Scientist: The target is a PucR family transcriptional regulator from Mycobacteriales, possibly one domain of it, and the binder is a nanobody.
Target sequence: MPLVLVHAPDAARGLAEAVLGPVLELPGEDRDTLLETLDQWFDCGGSNTEVAQRLNYHRNTIHQRLRRIETLTGRRCADPKSAAELYIALRAIRLDS
Starting nanobody: QVQLQESGGGLVQAGGSLRLSCAASGRTDSIRAMGWFRQAPGKEREFVAAIRLSVDSTYDADSVKGRFAISRDNAKNTVYLQMNSLKPEDTAVYYCAAATRISSVRDESNYDYWGQGTQVTVSS

The predicted pose of the binder on its target:
Amino acid sequence: MPLVLVHAPDAARGLAEAVLGPVLELPGEDRDTLLETLDQWFDCGGSNTEVAQRLNYHRNTIHQRLRRIETLTGRRCADPKSAAELYIALRAIRLDS
Amino acid sequence: QVQLQESGGGLVQAGGSLRLSCAASGRTDSIRAMGWFRQAPGKEREFVAAIRLSVDSTYDADSVKGRFAISRDNAKNTVYLQMNSLKPEDTAVYYCAAATRISSVRDESNYDYWGQGTQVTVSS
Repeated sequence: MPLVLVHAPDAARGLAEAVLGPVLELPGEDRDTLLETLDQWFDCGGSNTEVAQRLNYHRNTIHQRLRRIETLTGRRCADPKSAAELYIALRAIRLDS
Repeated sequence: QVQLQESGGGLVQAGGSLRLSCAASGRTDSIRAMGWFRQAPGKEREFVAAIRLSVDSTYDADSVKGRFAISRDNAKNTVYLQMNSLKPEDTAVYYCAAATRISSVRDESNYDYWGQGTQVTVSS
């Protein structure tokens, strides 16, 4: 569990709303697909190929989903500061539910 | 733990305006989002507008976009729905709702607390 979720849960929840809010507003199946893709992307250390293998999709499909997340959130997965914000936001959503 | 009280409903002529208010009391520090839903007779309740309180992001249903605006008063734990260019099809009971978790603000199942509703009637 990231320490920010222990020590500043309201700040982490605010980050989640600011960063992933647009993803949360997608229709349920689309939302769940993008959030699962992002979960797996972090678990796979940023390897689109490994995510595609785990989820049984073509790598281009994973790339397209990640690009959609980047467009919706304004955060680039390849930028370490943005990825850190995406990760904390995602963890806050998962622990809130 | 959270109580919501709507006000501002009533009868108005088509093309007119109304402003609904929803005052929250109780454990208001737990609220993440507040929204307005409406239900016309014989229809399902539908999303109208919502605001995420931490970031002041607002969301509108397509059917009211450009005519209705949600806003808030930070100091008073109150949200408002400004309704302009009203049409007879806007006639409904309007409900205020509050969510305590981060989730879609458009989905009524994510709202934990509900007001009793206020009637808005738009005559031709």
No measured binding data stand behind anything said here; every structure and every effect is predicted. Residues are numbered straight along each chain. Tell me if the mutant with aspartate in place of Ser54, in CDR2, and threonine in place of Ser104, in CDR3, compromises binding.

Colleague: In the parent, Ser54 hydrogen-bonds to the target's Glu17, and Ser104 to its Glu25. Yes, predicted binding is badly compromised. The model finds no trustworthy pose, so there are no new contacts to read. Aspartate probably repels Glu17, since both are negative, but the two mutations are not separated. The parent stays.

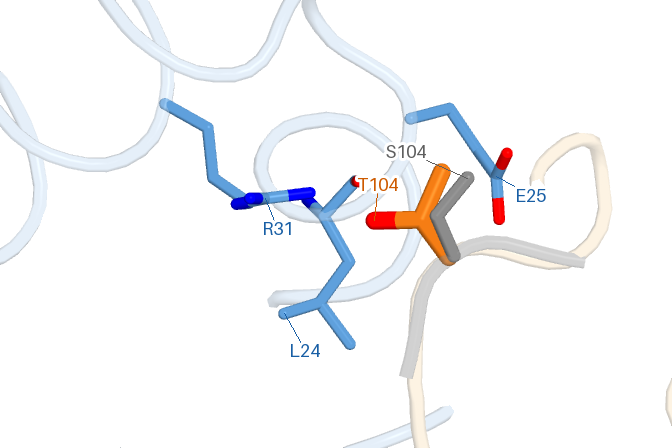
Threonine in place of Ser104, laid onto the earlier design's pose: old side chain gray, new one orange, target residues Leu24, Glu25 and Arg31 blue. Only one of the repeated predictions is pictured each time, with dashes for its possible hydrogen bonds; the text counts only contacts that most of the models share.

Scientist: In terms of binding, is the mutant with glycine in place of Ser54 and threonine in place of Ser103 an improvement or a regression over the parent?

Colleague: Ser54 holds that hydrogen bond to Glu17, while Ser103, in CDR3, only grazes the target's Leu24 and Glu25. It is a regression, and a large one by prediction, again without a dependable pose. Glycine has no side chain to replace serine's hydroxyl, which may be the cost, though threonine could contribute. The parent is unchanged.

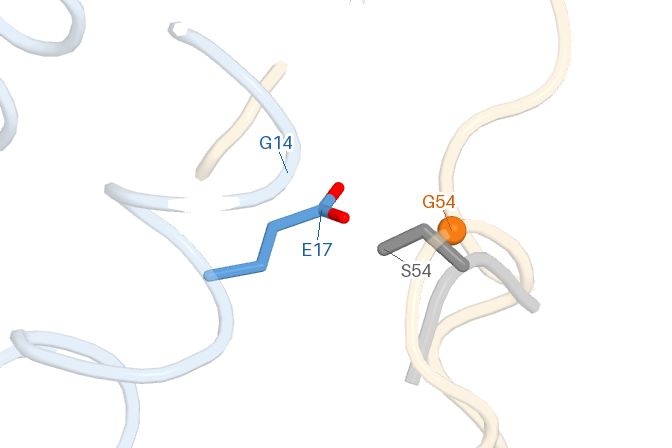
Glycine in place of Ser54, with target residues Gly14 and Glu17.

Scientist: Next is a triple mutant: lysine in place of Arg32, glycine in place of Arg52 and proline in place of Ser54. Which describes it better, a stronger binder than the parent or a weaker one?

Colleague: Arg32, in CDR1, forms a salt bridge with the target's Glu17 and lies against Arg13 despite the like charge. Arg52, in CDR2, pairs with Glu25 and rests on Glu17. Ser54 bonds to Glu17. A much weaker binder, the model predicts, with its placement on the target unresolved. Glycine removes a positive charge that faces two acids, a likely part of the loss. The parent stands.

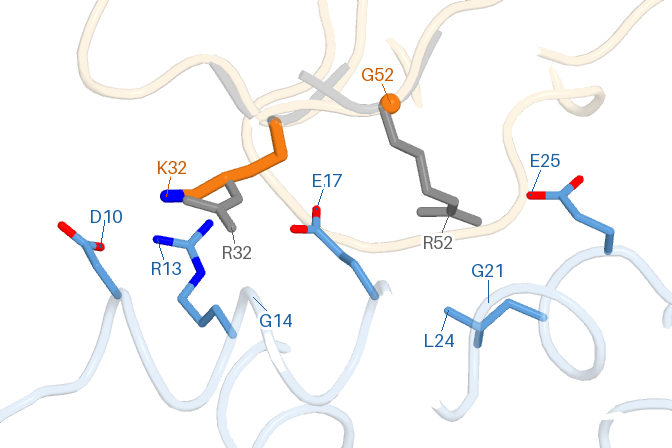
Lysine in place of Arg32 and glycine in place of Arg52, laid onto the earlier design's pose, near target residues Arg13, Glu17 and Glu25.

Scientist: What do glycine in place of Ala99 and threonine in place of Val105, both in CDR3, do to the strength of the complex?

Colleague: Ala99 makes no steady contact, and Val105 hydrogen-bonds to the target's Glu25 through its backbone. Together the mutations strengthen the predicted complex. Thr105 keeps the backbone bond, adds a second hydrogen bond to Glu25 and nestles against it, while Ser104 loses its own bond there. Threonine's hydroxyl, which valine lacks, plausibly suits this acid. Gly99 still touches nothing, so its share is unknown. The new parent carries Gly99 and Thr105.

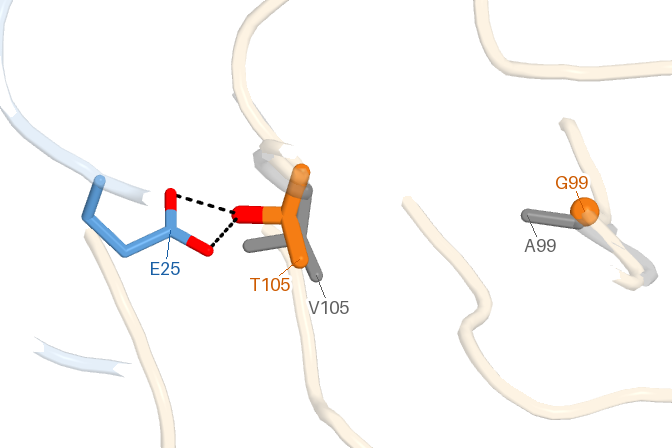
Threonine in place of Val105 and glycine in place of Ala99, with target residue Glu25.

Scientist: Tell me if asparagine in place of Arg32 together with isoleucine in place of Arg52 compromises binding.

Colleague: Both arginines form salt bridges in the parent, Arg32 with Glu17 and Arg52 with Glu25. Yes, binding is severely compromised in the predictions, and no reliable pose emerges. Neither replacement is charged, so neither can restore a salt bridge to the target's acids. That probably matters, though the pair cannot be split. The parent keeps both arginines.

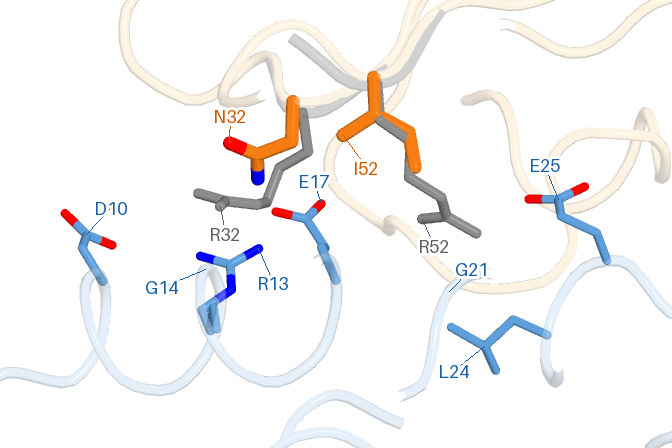
Asparagine in place of Arg32 and isoleucine in place of Arg52, laid onto the earlier design's pose, near target residues Arg13, Glu17 and Glu25.

Scientist: In terms of binding, is the mutant with arginine in place of Ser103 and alanine in place of Glu108, also in CDR3, an improvement or a regression?

Colleague: Ser103 only skims Leu24 and Glu25, and Glu108 has no steady contact. The mutant is a predicted improvement. Arg103 lightly touches Glu25 and Ser97, Ala108 touches nothing, and Val55 in CDR2 now rests on Glu17. These small changes hardly explain the gain. Both mutations do make the binder more positive, which may suit an acidic surface. Arg103 and Ala108 join the parent.

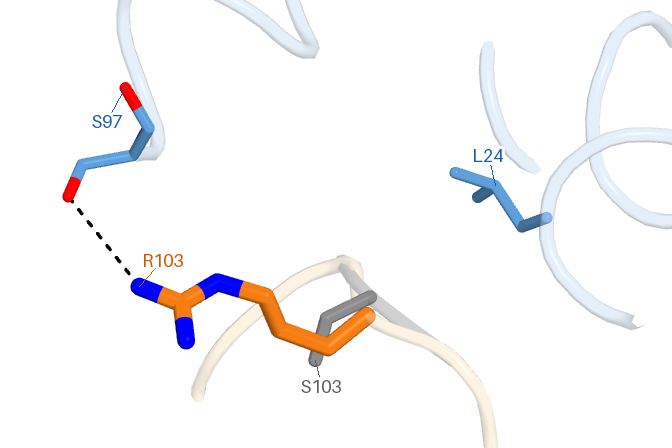
Arginine in place of Ser103, with target residues Leu24 and Ser97.

Scientist: Take threonine in place of Tyr59, in CDR2, with isoleucine in place of Ser104. Is that mutant better described as a stronger binder than the parent, or a weaker one?

Colleague: In this parent, Tyr59 lies against Glu25, and Ser104 hydrogen-bonds to the same residue. Far weaker, according to the model, which cannot place the mutant with confidence. Isoleucine offers no polar group to Glu25, and threonine is much smaller than tyrosine; either could hurt. The parent carries on.

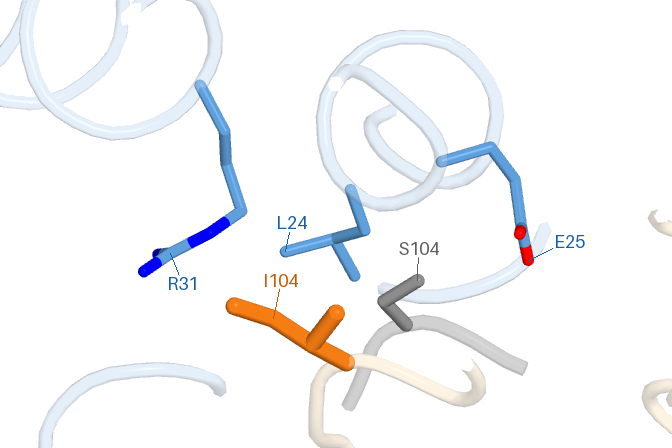
Isoleucine in place of Ser104, with target residues Leu24, Glu25 and Arg31.

Scientist: What do phenylalanine in place of Arg103 and lysine in place of Thr105 do to the strength of the complex?

Colleague: Arg103 makes only light contact with Glu25 and Ser97. Thr105 makes two hydrogen bonds to Glu25, one from its backbone, and sits against it. The mutations weaken the predicted complex greatly, leaving no pose worth reading. Lysine's positive charge should attract Glu25, so charge alone does not explain this; lysine's length or the missing hydroxyl might. The parent holds.

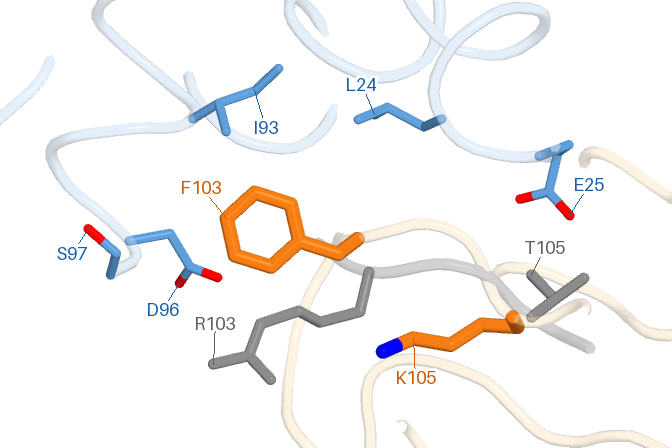
Phenylalanine in place of Arg103 and lysine in place of Thr105, with target residues Leu24, Glu25, Asp96 and Ser97.

Scientist: Tell me if lysine in place of Arg52 and arginine in place of Thr105 compromise binding.

Colleague: Arg52 bridges to Glu25 and packs against Glu17; Thr105 has its two hydrogen bonds to Glu25. Yes, the computed loss is large, and the pose is again uncertain. The charge at 52 is kept and one is added at 105, so a shortage of positive charge is not the problem. Arginine's bulk at 105 may be. The parent is retained.

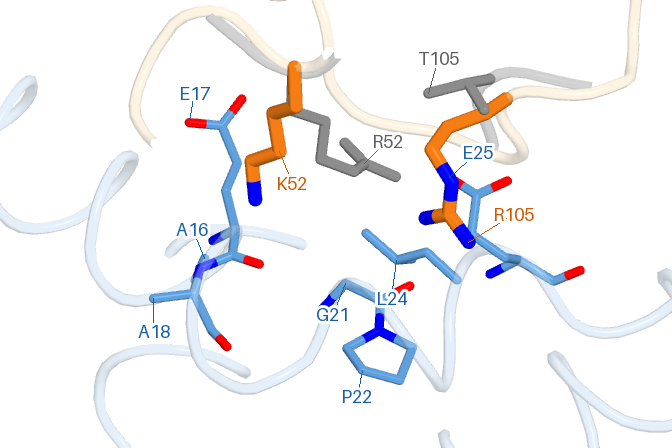
Lysine in place of Arg52 and arginine in place of Thr105, laid onto the earlier design's pose, near target residues Glu17, Leu24 and Glu25.

Scientist: In terms of binding, is glutamate in place of Tyr59, with threonine in place of Ser104, an improvement or a regression?

Colleague: Tyr59 and Ser104 both meet Glu25, the first by packing and the second by a hydrogen bond. A regression, predicted to be large, with no settled pose. Glutamate would set a negative charge near the target's own glutamate, a likely source of repulsion. Threonine's part stays open. The parent does not change.

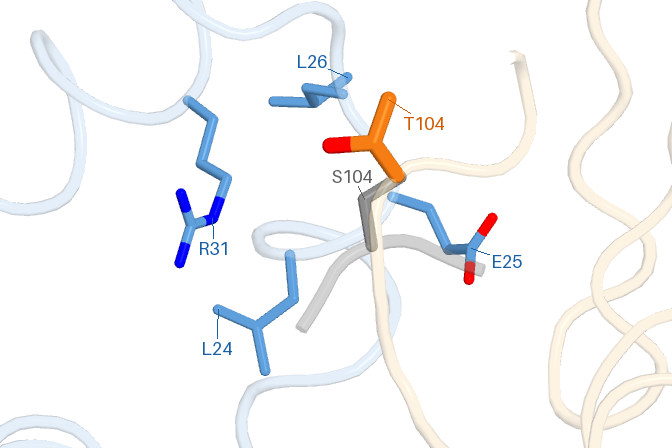
Threonine in place of Ser104, with target residues Leu24, Glu25, Leu26 and Arg31.

Scientist: Now lysine in place of Arg52, glutamate in place of Thr100, in CDR3, and leucine in place of Ser104. A stronger binder than the parent, or a weaker one?

Colleague: Arg52 bridges to Glu25, Thr100 hydrogen-bonds to the target's Arg13 through its backbone, and Ser104 bonds to Glu25. The predictions make it a much weaker binder and give no firm pose. Leucine cannot hydrogen-bond to Glu25 through its side chain, one plausible cost among three mutations. The parent remains.

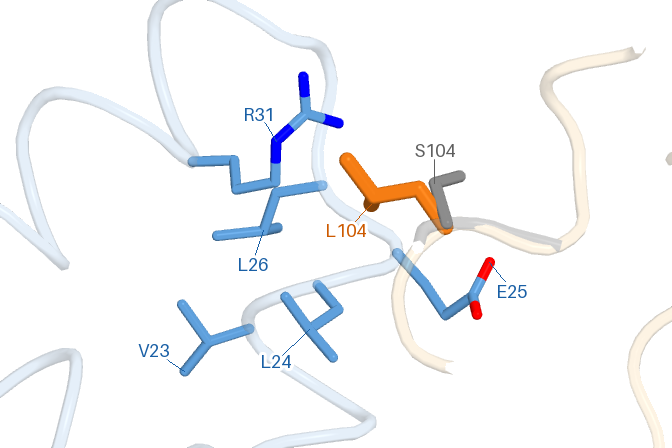
Leucine in place of Ser104, laid onto the earlier design's pose, near target residues Leu24, Glu25 and Arg31.

Scientist: What do leucine in place of Tyr59 and methionine in place of Ile102, in CDR3, do to the strength of the complex?

Colleague: Tyr59 packs against Glu25. Ile102 lies on Arg13, Glu17 and Asp96, with a backbone hydrogen bond to Asp96. The pair weakens the modelled complex greatly, yet this time the pose is readable. Leu59 still covers Glu25, and Met102 keeps its contacts and adds Ala16, Ala92 and Ile93. Val55 leaves Glu17, Thr100 loses its bond to Arg13 and Arg106 its salt bridge with Glu25, while Arg52 gains one with Glu17. The contacts don't clearly explain so large a drop. The parent stays.

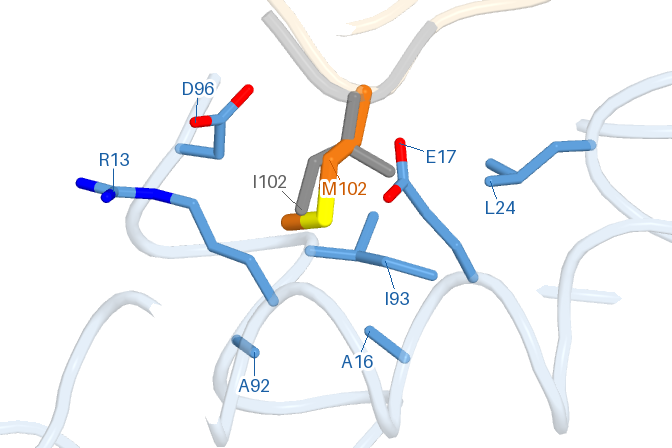
Methionine in place of Ile102, with target residues Arg13, Glu17, Ala92, Ile93 and Asp96.

Scientist: Tell me if glutamine in place of Arg52 and phenylalanine in place of Ser104 compromise binding.

Colleague: These are the salt bridge and the hydrogen bond to Glu25 again. Yes, predicted binding suffers badly, with no credible pose. Glutamine is polar but uncharged, and phenylalanine is large and nonpolar, so both probably suit Glu25 poorly. The parent is kept.

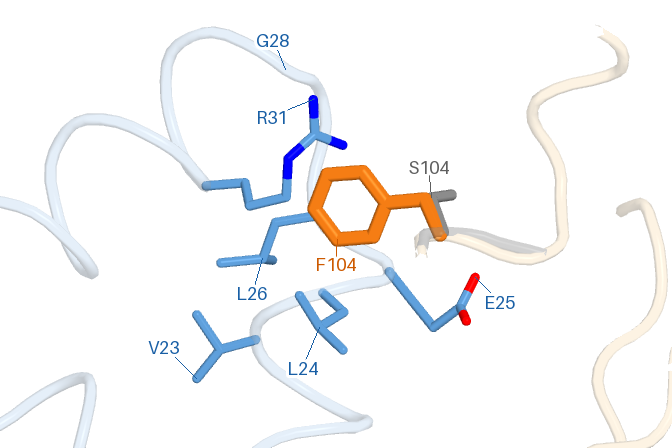
Phenylalanine in place of Ser104, laid onto the earlier design's pose, near target residues Leu24, Glu25 and Arg31.

Scientist: In terms of binding, is the mutant with phenylalanine in place of Ala33, in CDR1, leucine in place of Ile102 and lysine in place of Arg106, in CDR3, an improvement or a regression?

Colleague: Ala33 has no steady contact, Ile102 covers Arg13, Glu17 and Asp96, and Arg106 bridges to Glu25. A predicted improvement. Leu102 keeps the backbone bond to Asp96 and also reaches Ala92 and Ile93. Arg52 gains a salt bridge with Glu17, but Lys106 merely brushes Glu25, Thr100 loses its bond to Arg13, and Phe33 touches nothing steadily. Leucine's nonpolar contacts may help, but methionine made similar ones in a much weaker mutant, so they are not the whole story. Phe33, Leu102 and Lys106 enter the parent.

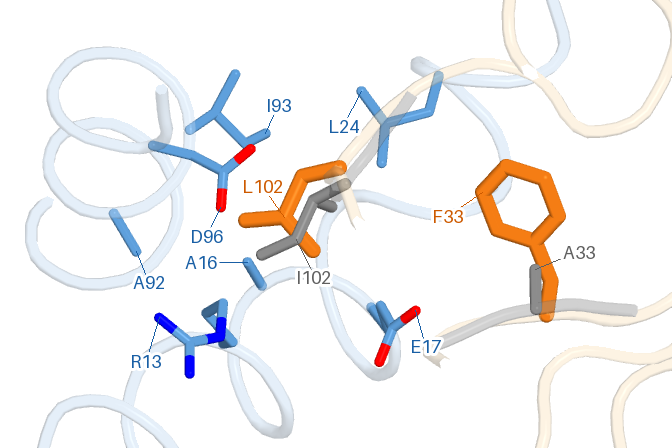
Leucine in place of Ile102 and phenylalanine in place of Ala33, with target residues Arg13, Glu17, Ala92, Ile93 and Asp96.

Scientist: Consider lysine in place of Arg101, in CDR3, and valine in place of Thr105. Is this a stronger binder than the parent, or a weaker one?

Colleague: Arg101 rests on the target's Ser97, and Thr105 has its two hydrogen bonds to Glu25. Weaker by prediction, plainly but not drastically. Lys101 just grazes Asp96. Val105 keeps only the backbone bond, though Ser104 now packs against Glu25. Losing threonine's hydroxyl is a reasonable explanation, with lysine's share unresolved. The parent keeps Arg101 and Thr105.

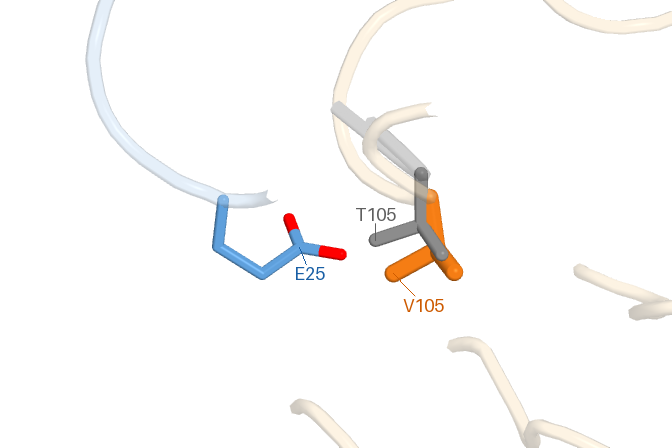
Valine in place of Thr105, with target residue Glu25.

Scientist: What do lysine in place of Arg32 and glycine in place of Ser54 do to the strength of the complex?

Colleague: Arg32 bridges to Glu17 and lies on Arg13; Ser54 hydrogen-bonds to Glu17. The mutations weaken the predicted complex greatly. Lys32 stays against Arg13, like charge and all, but has no salt bridge. Gly54 scarcely meets Glu17, and Arg52 loses its bridge there too. The loss of these polar links to Glu17 likely accounts for much of the drop. The parent is unchanged.

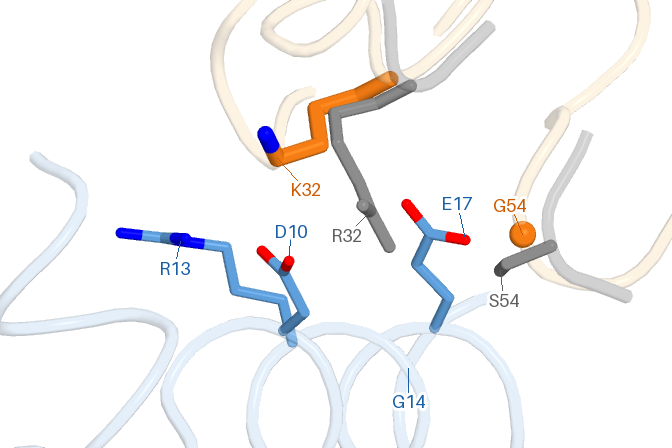
Lysine in place of Arg32 and glycine in place of Ser54, with target residues Asp10, Arg13, Gly14 and Glu17.

Scientist: Tell me if tyrosine in place of Leu102 and histidine in place of Thr105 compromise binding.

Colleague: Leu102 spans Arg13, Glu17, Ala92, Ile93 and Asp96, and Thr105 bonds twice to Glu25. Yes, severely, in the predictions, and the pose is lost. Tyrosine is bulkier than leucine and may not fit the same place, but histidine could be equally to blame. The parent stands.

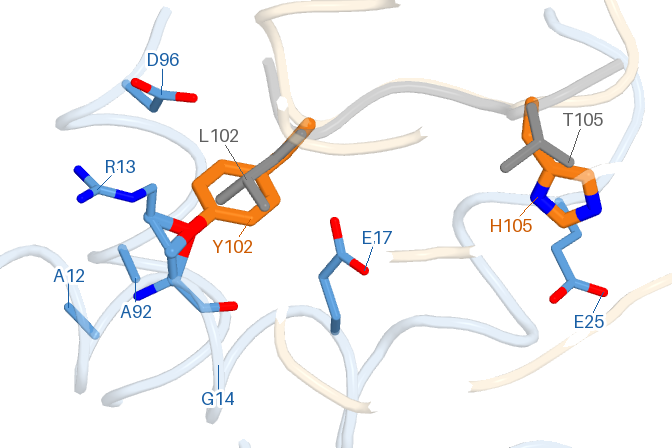
Tyrosine in place of Leu102 and histidine in place of Thr105, with target residues Arg13, Glu17, Glu25, Ala92 and Asp96.

Scientist: In terms of binding, is the mutant with lysine in place of Arg32, tryptophan in place of Leu102 and leucine in place of Ser104 an improvement or a regression?

Colleague: Arg32 bridges to Glu17, Leu102 covers its broad patch, and Ser104 bonds to Glu25. A regression, computed to be large, with no pose to rely on. Tryptophan's size is one possible cause, but three mutations at contact positions cannot be untangled. The parent stays.

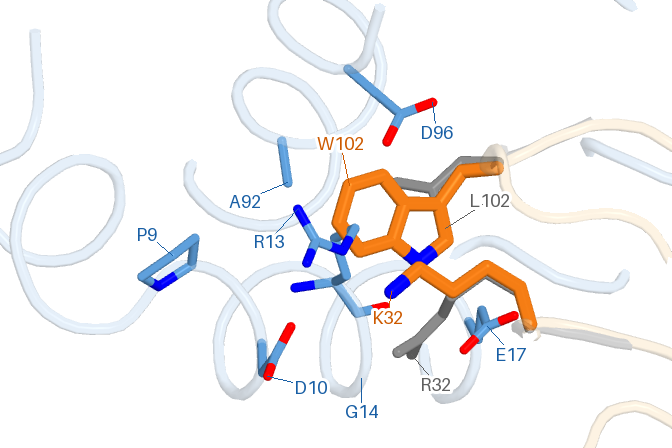
Tryptophan in place of Leu102 and lysine in place of Arg32, laid onto the earlier design's pose, near target residues Arg13, Glu17, Ala92 and Asp96.

Scientist: So which design is the overall best?

Colleague: The mutant that brought in Phe33, Leu102 and Lys106, on top of Gly99, Arg103, Thr105 and Ala108. It is predicted to bind far better than the start, with a confident pose.
Final nanobody: QVQLQESGGGLVQAGGSLRLSCAASGRTDSIRFMGWFRQAPGKEREFVAAIRLSVDSTYDADSVKGRFAISRDNAKNTVYLQMNSLKPEDTAVYYCAAGTRLRSTKDASNYDYWGQGTQVTVSS

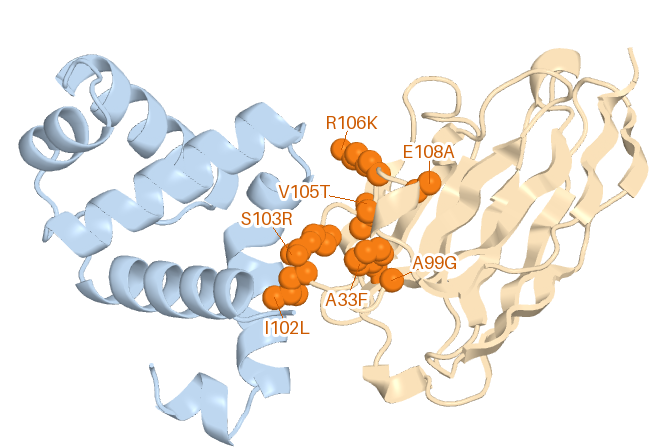
The whole final complex, target pale blue and binder pale orange, with the side chains that differ from the start as orange spheres.

Scientist: What does this target want from a binder?

Colleague: The predictions favor a binder that answers two target acids, Glu17 and Glu25. Arginine is favored at 32 and 52; even lysine appears only in much weaker mutants. Position 54 favors serine over aspartate, glycine or proline. Around Glu25, they favor tyrosine at 59, serine at 104 and threonine at 105. At 104 even threonine, which keeps the hydroxyl, appears only in failures, and at 105 valine, lysine, arginine and histidine all come with losses. Position 102 favors a mid-sized nonpolar residue, leucine above all, with methionine, tyrosine and tryptophan faring badly.

What to avoid is added negative charge facing those acids, nonpolar side chains at 104, and large aromatics at 102. Extra positive charge is no cure-all: it accompanies a gain at 103 but losses at 105. And since every mutant combines mutations, each of these preferences is a lead to test singly, not a settled rule.